The target was a helicase associated domain-containing protein from Nocardia, possibly just one domain of it: MYQWESGFSRLVAYVDQHGHACVPQSYIDESGFRLGVWVLTQRRRKIKGAISDEQVERLEGLPDWTWNAKQ

The starting binder was a nanobody (VHH): QVQLVESGGGSVQAGGSLRLSCVASGDTSRIFTMGWFRQAPGKEREGVAALMTYGDKTYYADSVKGRFTVSLDNAKNTVYLQMNSLKPEDTALYYCAAALRYPRNKLGSEYYKYWGQGTQVTVSA

Folding the sequences together gives this model.
């Protein structure tokens, strides 16, 4: 559960740097964290119903966040 | 719903210090950013400082950089504004505000949905 917070904090840092939440699937941050994969995982969790309403709302609060990544 | 209550305002001579507090209650887990704003008589309200609740990043207006520090106590849902080296120009009504969505401009009041009542800071020469 707290590891979700770590990934979310890194996503917010990406948004601070890039202005949007459209993280390329292959993106790895400077620390070696695979943020693109983390984002994909959240989309999969949404499909499975394994993501909390709180986590959904927090992700949706980011600019250009989308559940529908066709790439 | 988020409720914000400021405290710690008062009168101080130039060069002095004050620490403002803002206690957040309600749906605080969804807050992206806590901000401090101020409005002096006859002037527009301006952003002073902001803190991201994720990642601990802080942002300051140029006029207060190096003098003011914003910080967060997660255990108490309280954000602080430490104001040092105060100047008469810092005299204003200071507001705490909360944004529930990522603010593209951290000091832009348009991104902040919830506001406190304000606490007066008066700095005499």
């Amino acid at each position: 559960m707290y590891q979700w917070e770590s990934g979310f904090s890194r996503l917010v840092a990406y948004v601070d740097q890039h202005g949007h939440a459209c993280v390329p699937q292959s993106y790895i941050d400077e620390s070696g964290f695979r943020l693109g994969v983390w984002v994909l995982t959240q989309r999969r969790r949404k499909i499975k119903g394994a993501i909390s309403d709180e986590q959904v709302e927090r992700l949706e609060g980011l600019p250009d966040w989308t559940w529908n990544a066709k790439q | 719903q988020v409720q914000l209550v400021e405290s710690g305002g008062g009168s101080v001579q130039a060069g002095g210090s004050l620490r403002l507090s803002c206690v957040a209650s309600g749906d605080t887990s969804r807050i992206f950013t806590m901000g401090w704003f101020r409005q002096a008589p006859g002037k527009e309200r301006e952003g002073v400082a902001a803190l991201m609740t994720y990642g601990d990043k802080t942002y300051y207006a140029d006029s207060v950089k190096g003098r003011f520090t914003v910080s967060l106590d997660n255990a108490k849902n309280t954000v602080y504004l430490q104001m040092n080296s105060l100047k008469p120009e810092d005299t204003a009504l200071y507001y705490c505000a909360a944004a529930l969505r990522y603010p593209r401009n951290k000091l832009g009041s348009e991104y902040y949905k919830y506001w406190g009542q304000g606490t007066q800071v008066t700095v005499s020469a």

The site combined two helical stretches of the target, F8 to D16 and E54 to G61, with loop residues G19, L62, P63 and D64. It offered a hydrophobic patch bordered by several acidic side chains. Numbering is sequential along each chain rather than by an antibody scheme, and CDR1, CDR2 and CDR3 are the nanobody's binding loops.

All structures and effects on binding were computed, not measured. Each mutant was made from, and compared with, the best nanobody so far, called the incumbent. Residues are the nanobody's unless marked as the target's.

## Mutant 1

F32W, Y59F and Y102R, one in each CDR, reduced predicted binding. They enlarged one ring, removed a hydroxyl from another and replaced a third with a positive charge. Neither this mutant nor the starting design had a reliable placement on the target, so contacts could not explain the difference.

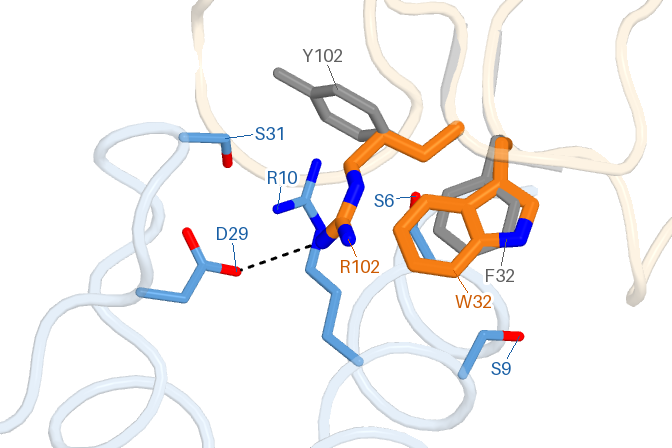
Y102R and F32W near target S6, S9, R10, D29 and S31, with the old binder overlaid on the new pose, old side chains gray, new ones orange and target residues blue. These views use one predicted model apiece and draw its polar contacts as dashes; the text goes by what most predictions agree on, which may be fewer bonds.

## Mutant 2

With K57Q and Y59R in CDR2 and K106N in CDR3, the nanobody underperformed in silico. Two lysines became neutral amides and a tyrosine became charged, but the binding mode remained too uncertain to interpret.

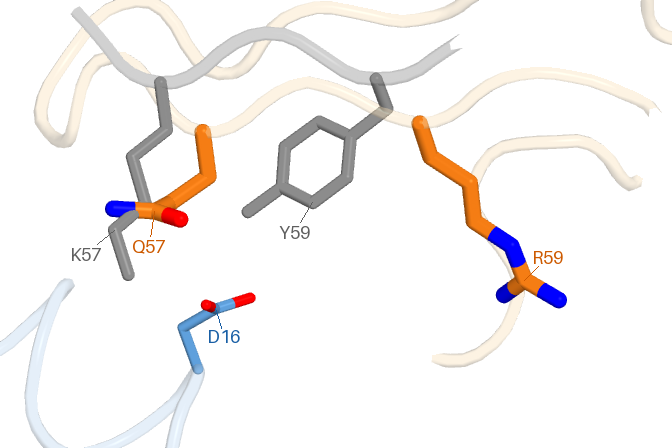
K57Q and Y59R with target D16.

## Mutant 3

M52L in CDR2 left predicted binding essentially unchanged. A branched hydrophobic side chain replaced a flexible one without settling the pose, and the starting design remained the incumbent.

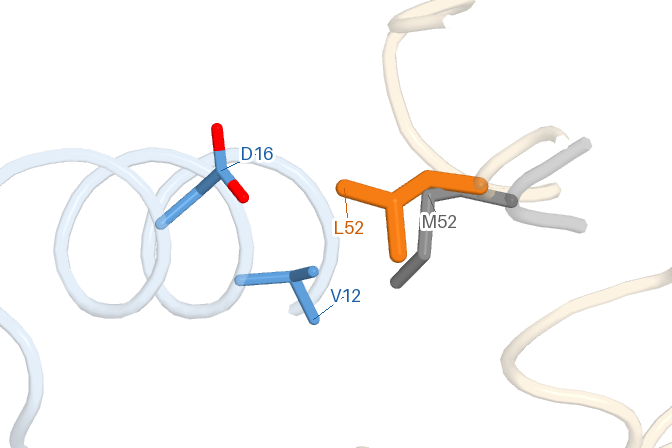
M52L with target V12 and D16.

## Mutant 4

S29Y in CDR1, with Y54P and G55I in CDR2, greatly improved predicted binding. A well-defined pose emerged. Y29 lay against target E54 and hydrogen-bonded to target E57. P54 rested on target F8 and V12, with a backbone hydrogen bond to target S9, while I55 covered target V12, A13 and D16.

Proline restricts a loop's backbone, and isoleucine supplies nonpolar surface that glycine lacks, so CDR2 plausibly fitted the helix better. The three contributions could not be separated, and all were carried forward.

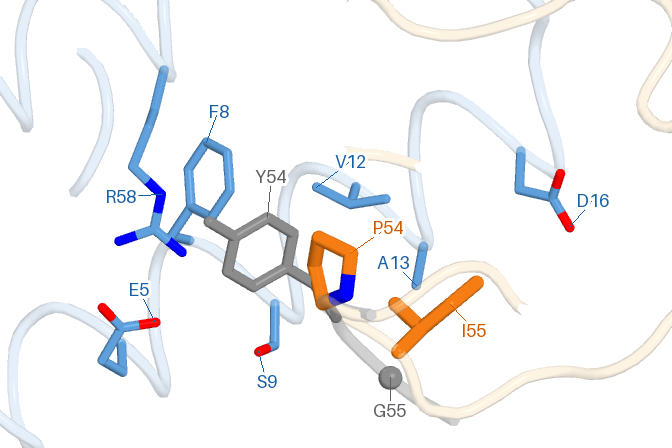
Y54P and G55I with target F8, S9, V12, A13 and D16.

## Mutant 5

M52L, tried again on the new incumbent, was predicted to stabilize the complex. Methionine had touched only target V12, whereas leucine reached target D16 too, suggesting a snugger fit. The substitution was kept. Its value evidently depended on context, perhaps because the loop now had a defined place on the target.

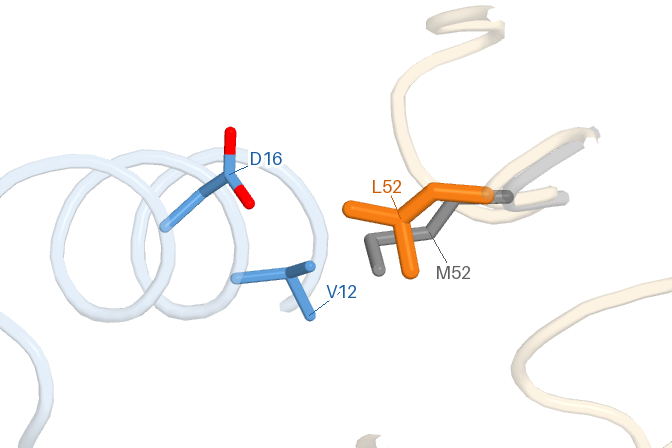
M52L beside target V12 and D16.

## Mutant 6

Predicted affinity was much lower with Y29M and Y102H. Methionine only grazed target E54 and R58 and lost the hydrogen bond to target E57. In CDR3, histidine preserved Y102's packing on target V15, D16, L62 and P63 and its backbone hydrogen bond with target G61, but not its bond to target D16. Either tyrosine's combination of broad ring and hydroxyl may have been missed.

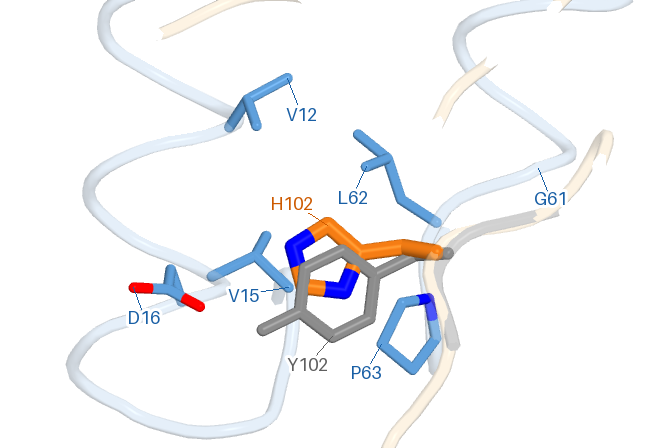
Y102H among target V15, D16, G61, L62 and P63.

## Mutant 7

R30I, P54Y and Y102L were predicted to destabilize the complex strongly. In CDR1, isoleucine still touched target E57 but could not form R30's salt bridge. L102 lost both packing and hydrogen bonding with target D16, and L52 slipped off target V12. Y54 kept proline's contacts and added a hydrogen bond to target R58, a reminder that a new contact need not mean a better design.

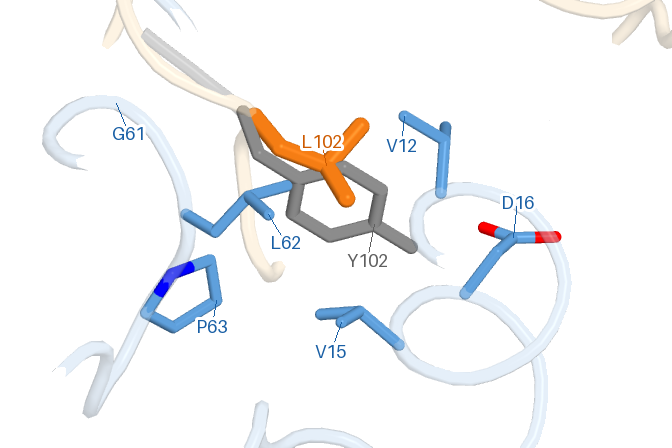
Y102L among target V15, D16, G61, L62 and P63.

## Mutant 8

The mutant carrying R30H and K106R underperformed badly in silico. Arginine preserved K106's salt bridge with target D16. Histidine, shorter and mostly neutral, gave up the bridge to target E57 and leaned on target E54 instead. Y29 also switched its hydrogen bonding from target E57 to target E5 and R58. The disruption of CDR1 seemed the likelier cause, though it was not isolated.

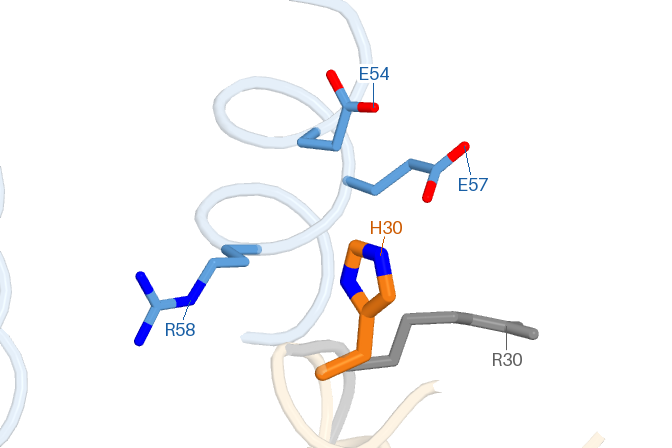
R30H with target E54, E57 and R58.

## Mutant 9

F32E, L52F and Y102N sharply reduced predicted binding, and no dependable pose remained. In the incumbent, F32 of CDR1 had lain on target F8, G61 and L62, a nonpolar spot probably inhospitable to glutamate. Asparagine could hardly replace Y102's ring, and phenylalanine may have crowded position 52.

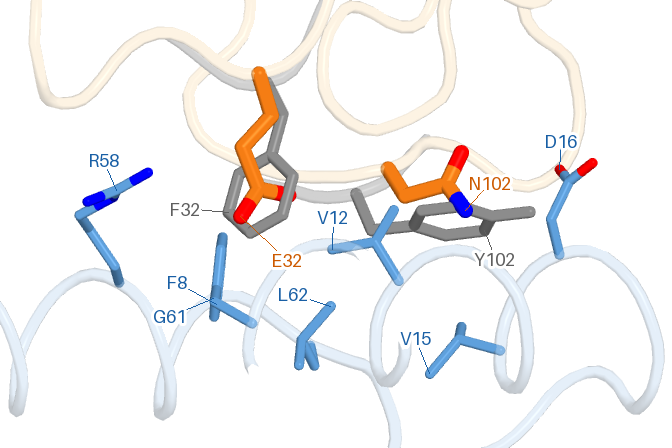
Y102N and F32E, overlaid on the earlier design's pose, with target F8, V15, D16, G61 and L62.

## Mutant 10

F32V with L52G gave a far lower predicted affinity. The pose again became uncertain, although no charge had been introduced. Shrinking both side chains presumably left too little to cover target F8, V12 and L62.

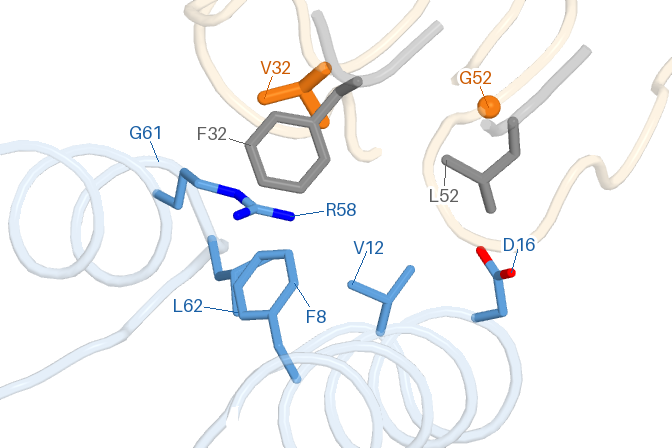
F32V and L52G with target F8, V12, D16 and L62.

## Mutant 11

After R101K in CDR3, predicted binding was about the same. Lysine still packed on target G61 but dropped the hydrogen bond to the backbone of target E60, and R104 lost its salt bridge with target D64. Both links therefore looked dispensable. The incumbent stayed.

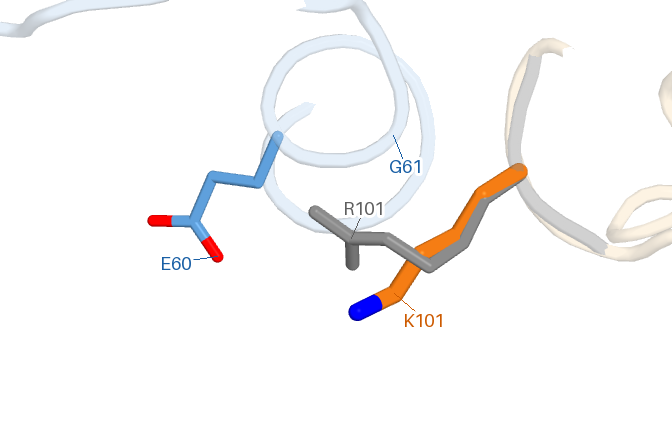
R101K with target E60 and G61.

## Mutant 12

Y59R and R104T lowered predicted affinity. Y59 had hydrogen-bonded to target D16, and R104 had reached target D64 and the backbone of target G19. Neither replacement held a lasting contact. Threonine was probably too short, and arginine's charge did not by itself secure a bond to the nearby aspartate.

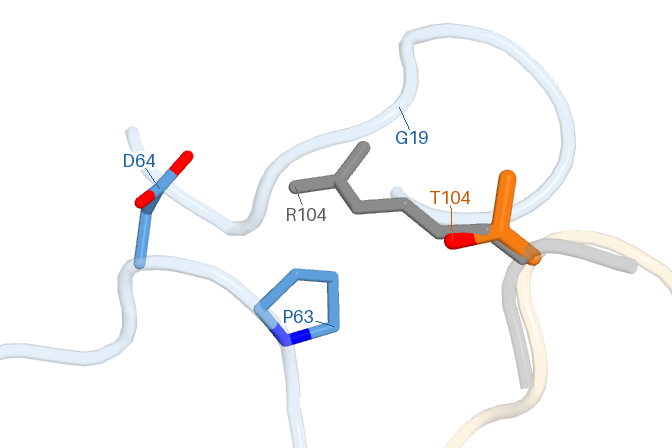
R104T with target G19, P63 and D64.

## Mutant 13

Y29F and Y102I were predicted to destabilize the complex severely. F29 packed on target E54, E57 and R58 but had no hydroxyl to donate. I102 retained only target V15 and L62, losing both hydrogen bonds. R101 let go of target E60 and G61, and R104 of target G19, suggesting that Y102 had helped seat the surrounding loop.

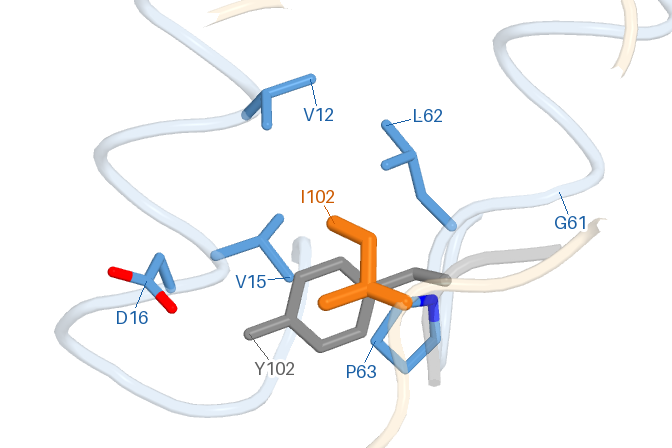
Y102I among target V15, D16, G61, L62 and P63.

## Mutant 14

L52S underperformed the incumbent in silico. The small, polar serine scarcely reached target V12 and left target D16. Y102 picked up contact with target V12, while R104 lost its links to target G19 and D64. This single substitution supported the idea that position 52 needed hydrophobic bulk.

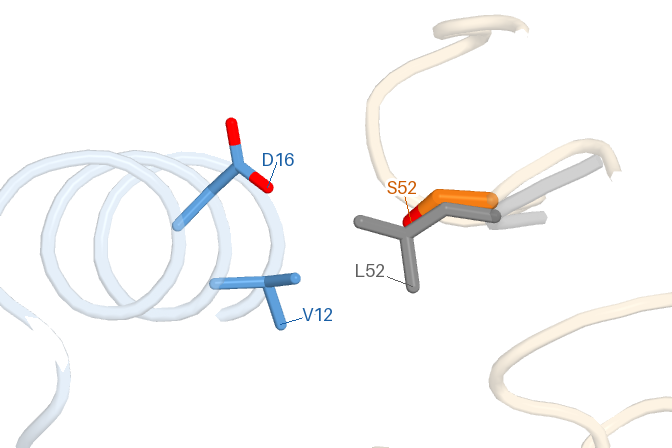
L52S with target V12 and D16.

## Mutant 15

Predicted binding fell steeply with L52V, Y102V and R104K. V52 only brushed target V12 and D16. V102 kept target V15 and D16 but lost target L62, P63 and both hydrogen bonds. K104 hardly met target G19 and made no salt bridge, and R101 detached. Extra packing by Y29 and F32 apparently could not offset three shorter side chains.

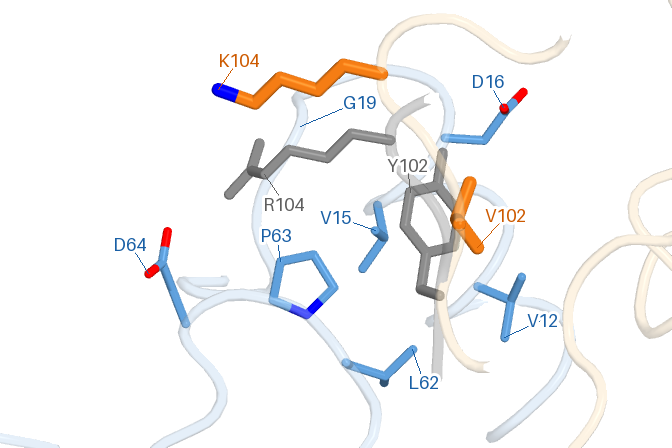
Y102V and R104K with target V15, D16, G19, P63 and D64.

## Mutant 16

K57L, Y59M and R101S made predicted affinity much lower. K57's salt bridge and Y59's hydrogen bond, both to target D16, disappeared. S101 still touched target G61, but the links to target E60 and D64 went. Since R101K had shed those same links harmlessly, depriving target D16 of two polar partners was the more plausible explanation.

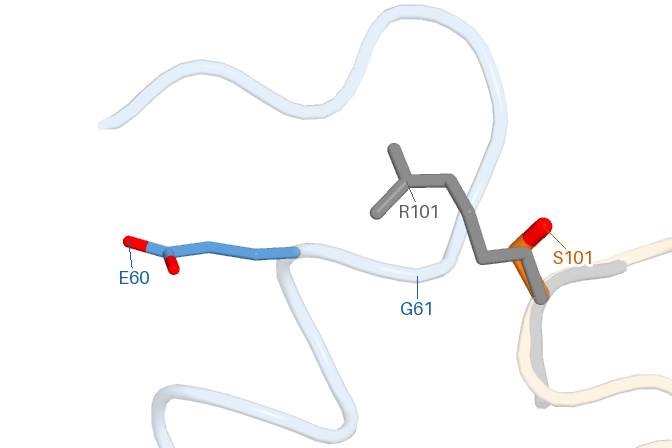
R101S with target E60 and G61.

## Mutant 17

Combining F32L, L52V and R101N reduced predicted binding by a wide margin. L32 held target F8 and G61 but not target L62, which Y102 also lost. V52 and N101 made only glancing contacts, and R104 released target G19 and D64. Although K57 gained packing on target D16, the smaller side chains seemed to leave the hydrophobic patch underfilled.

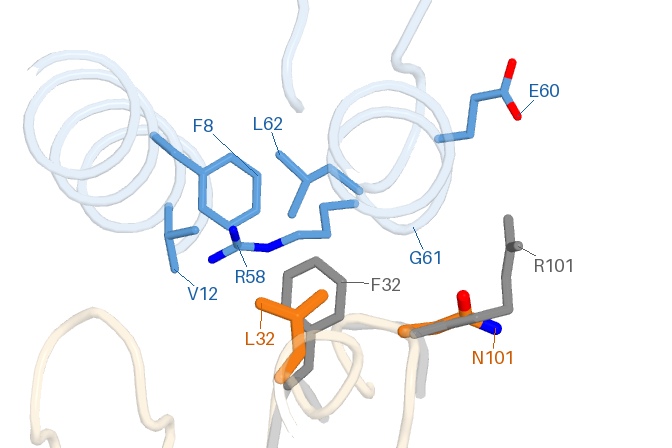
F32L and R101N with target F8, E60, G61 and L62.

## Mutant 18

With M34V in CDR1 and Y111L in CDR3, the nanobody outperformed the incumbent in silico. Neither position touched the target consistently, before or after, but Y29 gained a backbone hydrogen bond to target R58. An indirect effect on loop shape was possible, though the contacts did not establish it. Both substitutions were kept.

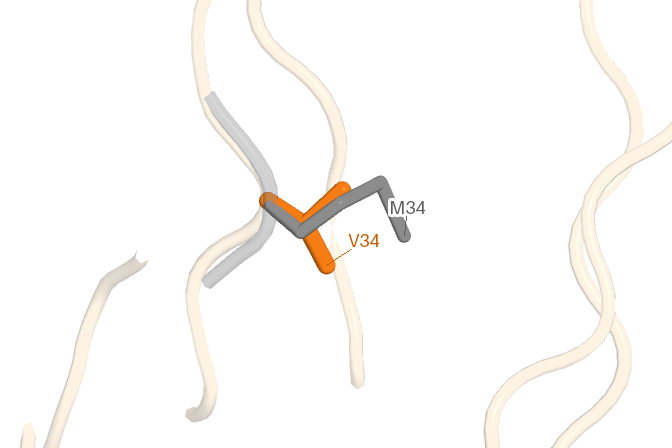
M34V, with no target residue close enough to be drawn.

## The resulting design

Mutant 18 was the best overall, with a confidently modelled interface and far better predicted binding than the start. It carried S29Y, M34V, M52L, Y54P, G55I and Y111L.

Its sequence was: QVQLVESGGGSVQAGGSLRLSCVASGDTYRIFTVGWFRQAPGKEREGVAALLTPIDKTYYADSVKGRFTVSLDNAKNTVYLQMNSLKPEDTALYYCAAALRYPRNKLGSELYKYWGQGTQVTVSA

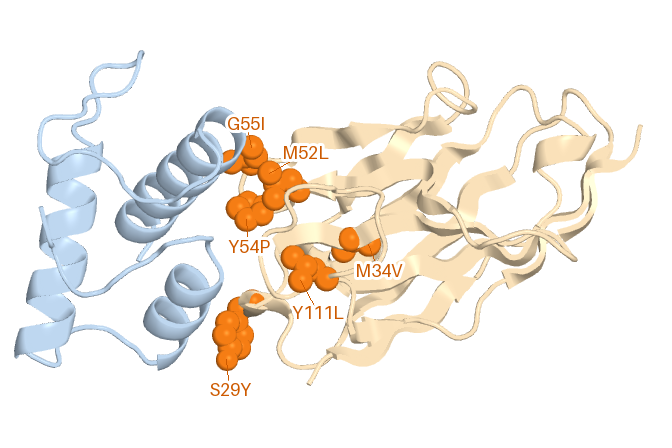
The final complex, with the target pale blue, the binder pale orange and side chains that differ from the start as orange spheres.

## What the target wants

The predictions favored close hydrophobic coverage of target F8, V12, V15 and L62, supplied by F32, L52, P54, I55 and Y102. At position 52, leucine beat methionine once the pose was defined, and serine did worse than leucine. Every mutant replacing F32 or Y102 underperformed, though always with other substitutions present.

Around that patch, the predictions favored hydrogen-bond donors and positive charges facing the target's acids: K57, Y59, Y102 and K106 at target D16, and Y29 and R30 at target E57. Position 101 tolerated lysine, and the links to target E60 and D64 appeared optional. The changes to avoid, on this computed evidence, were shrinking the central hydrophobic side chains, making them polar, or stripping target D16 and E57 of their partners.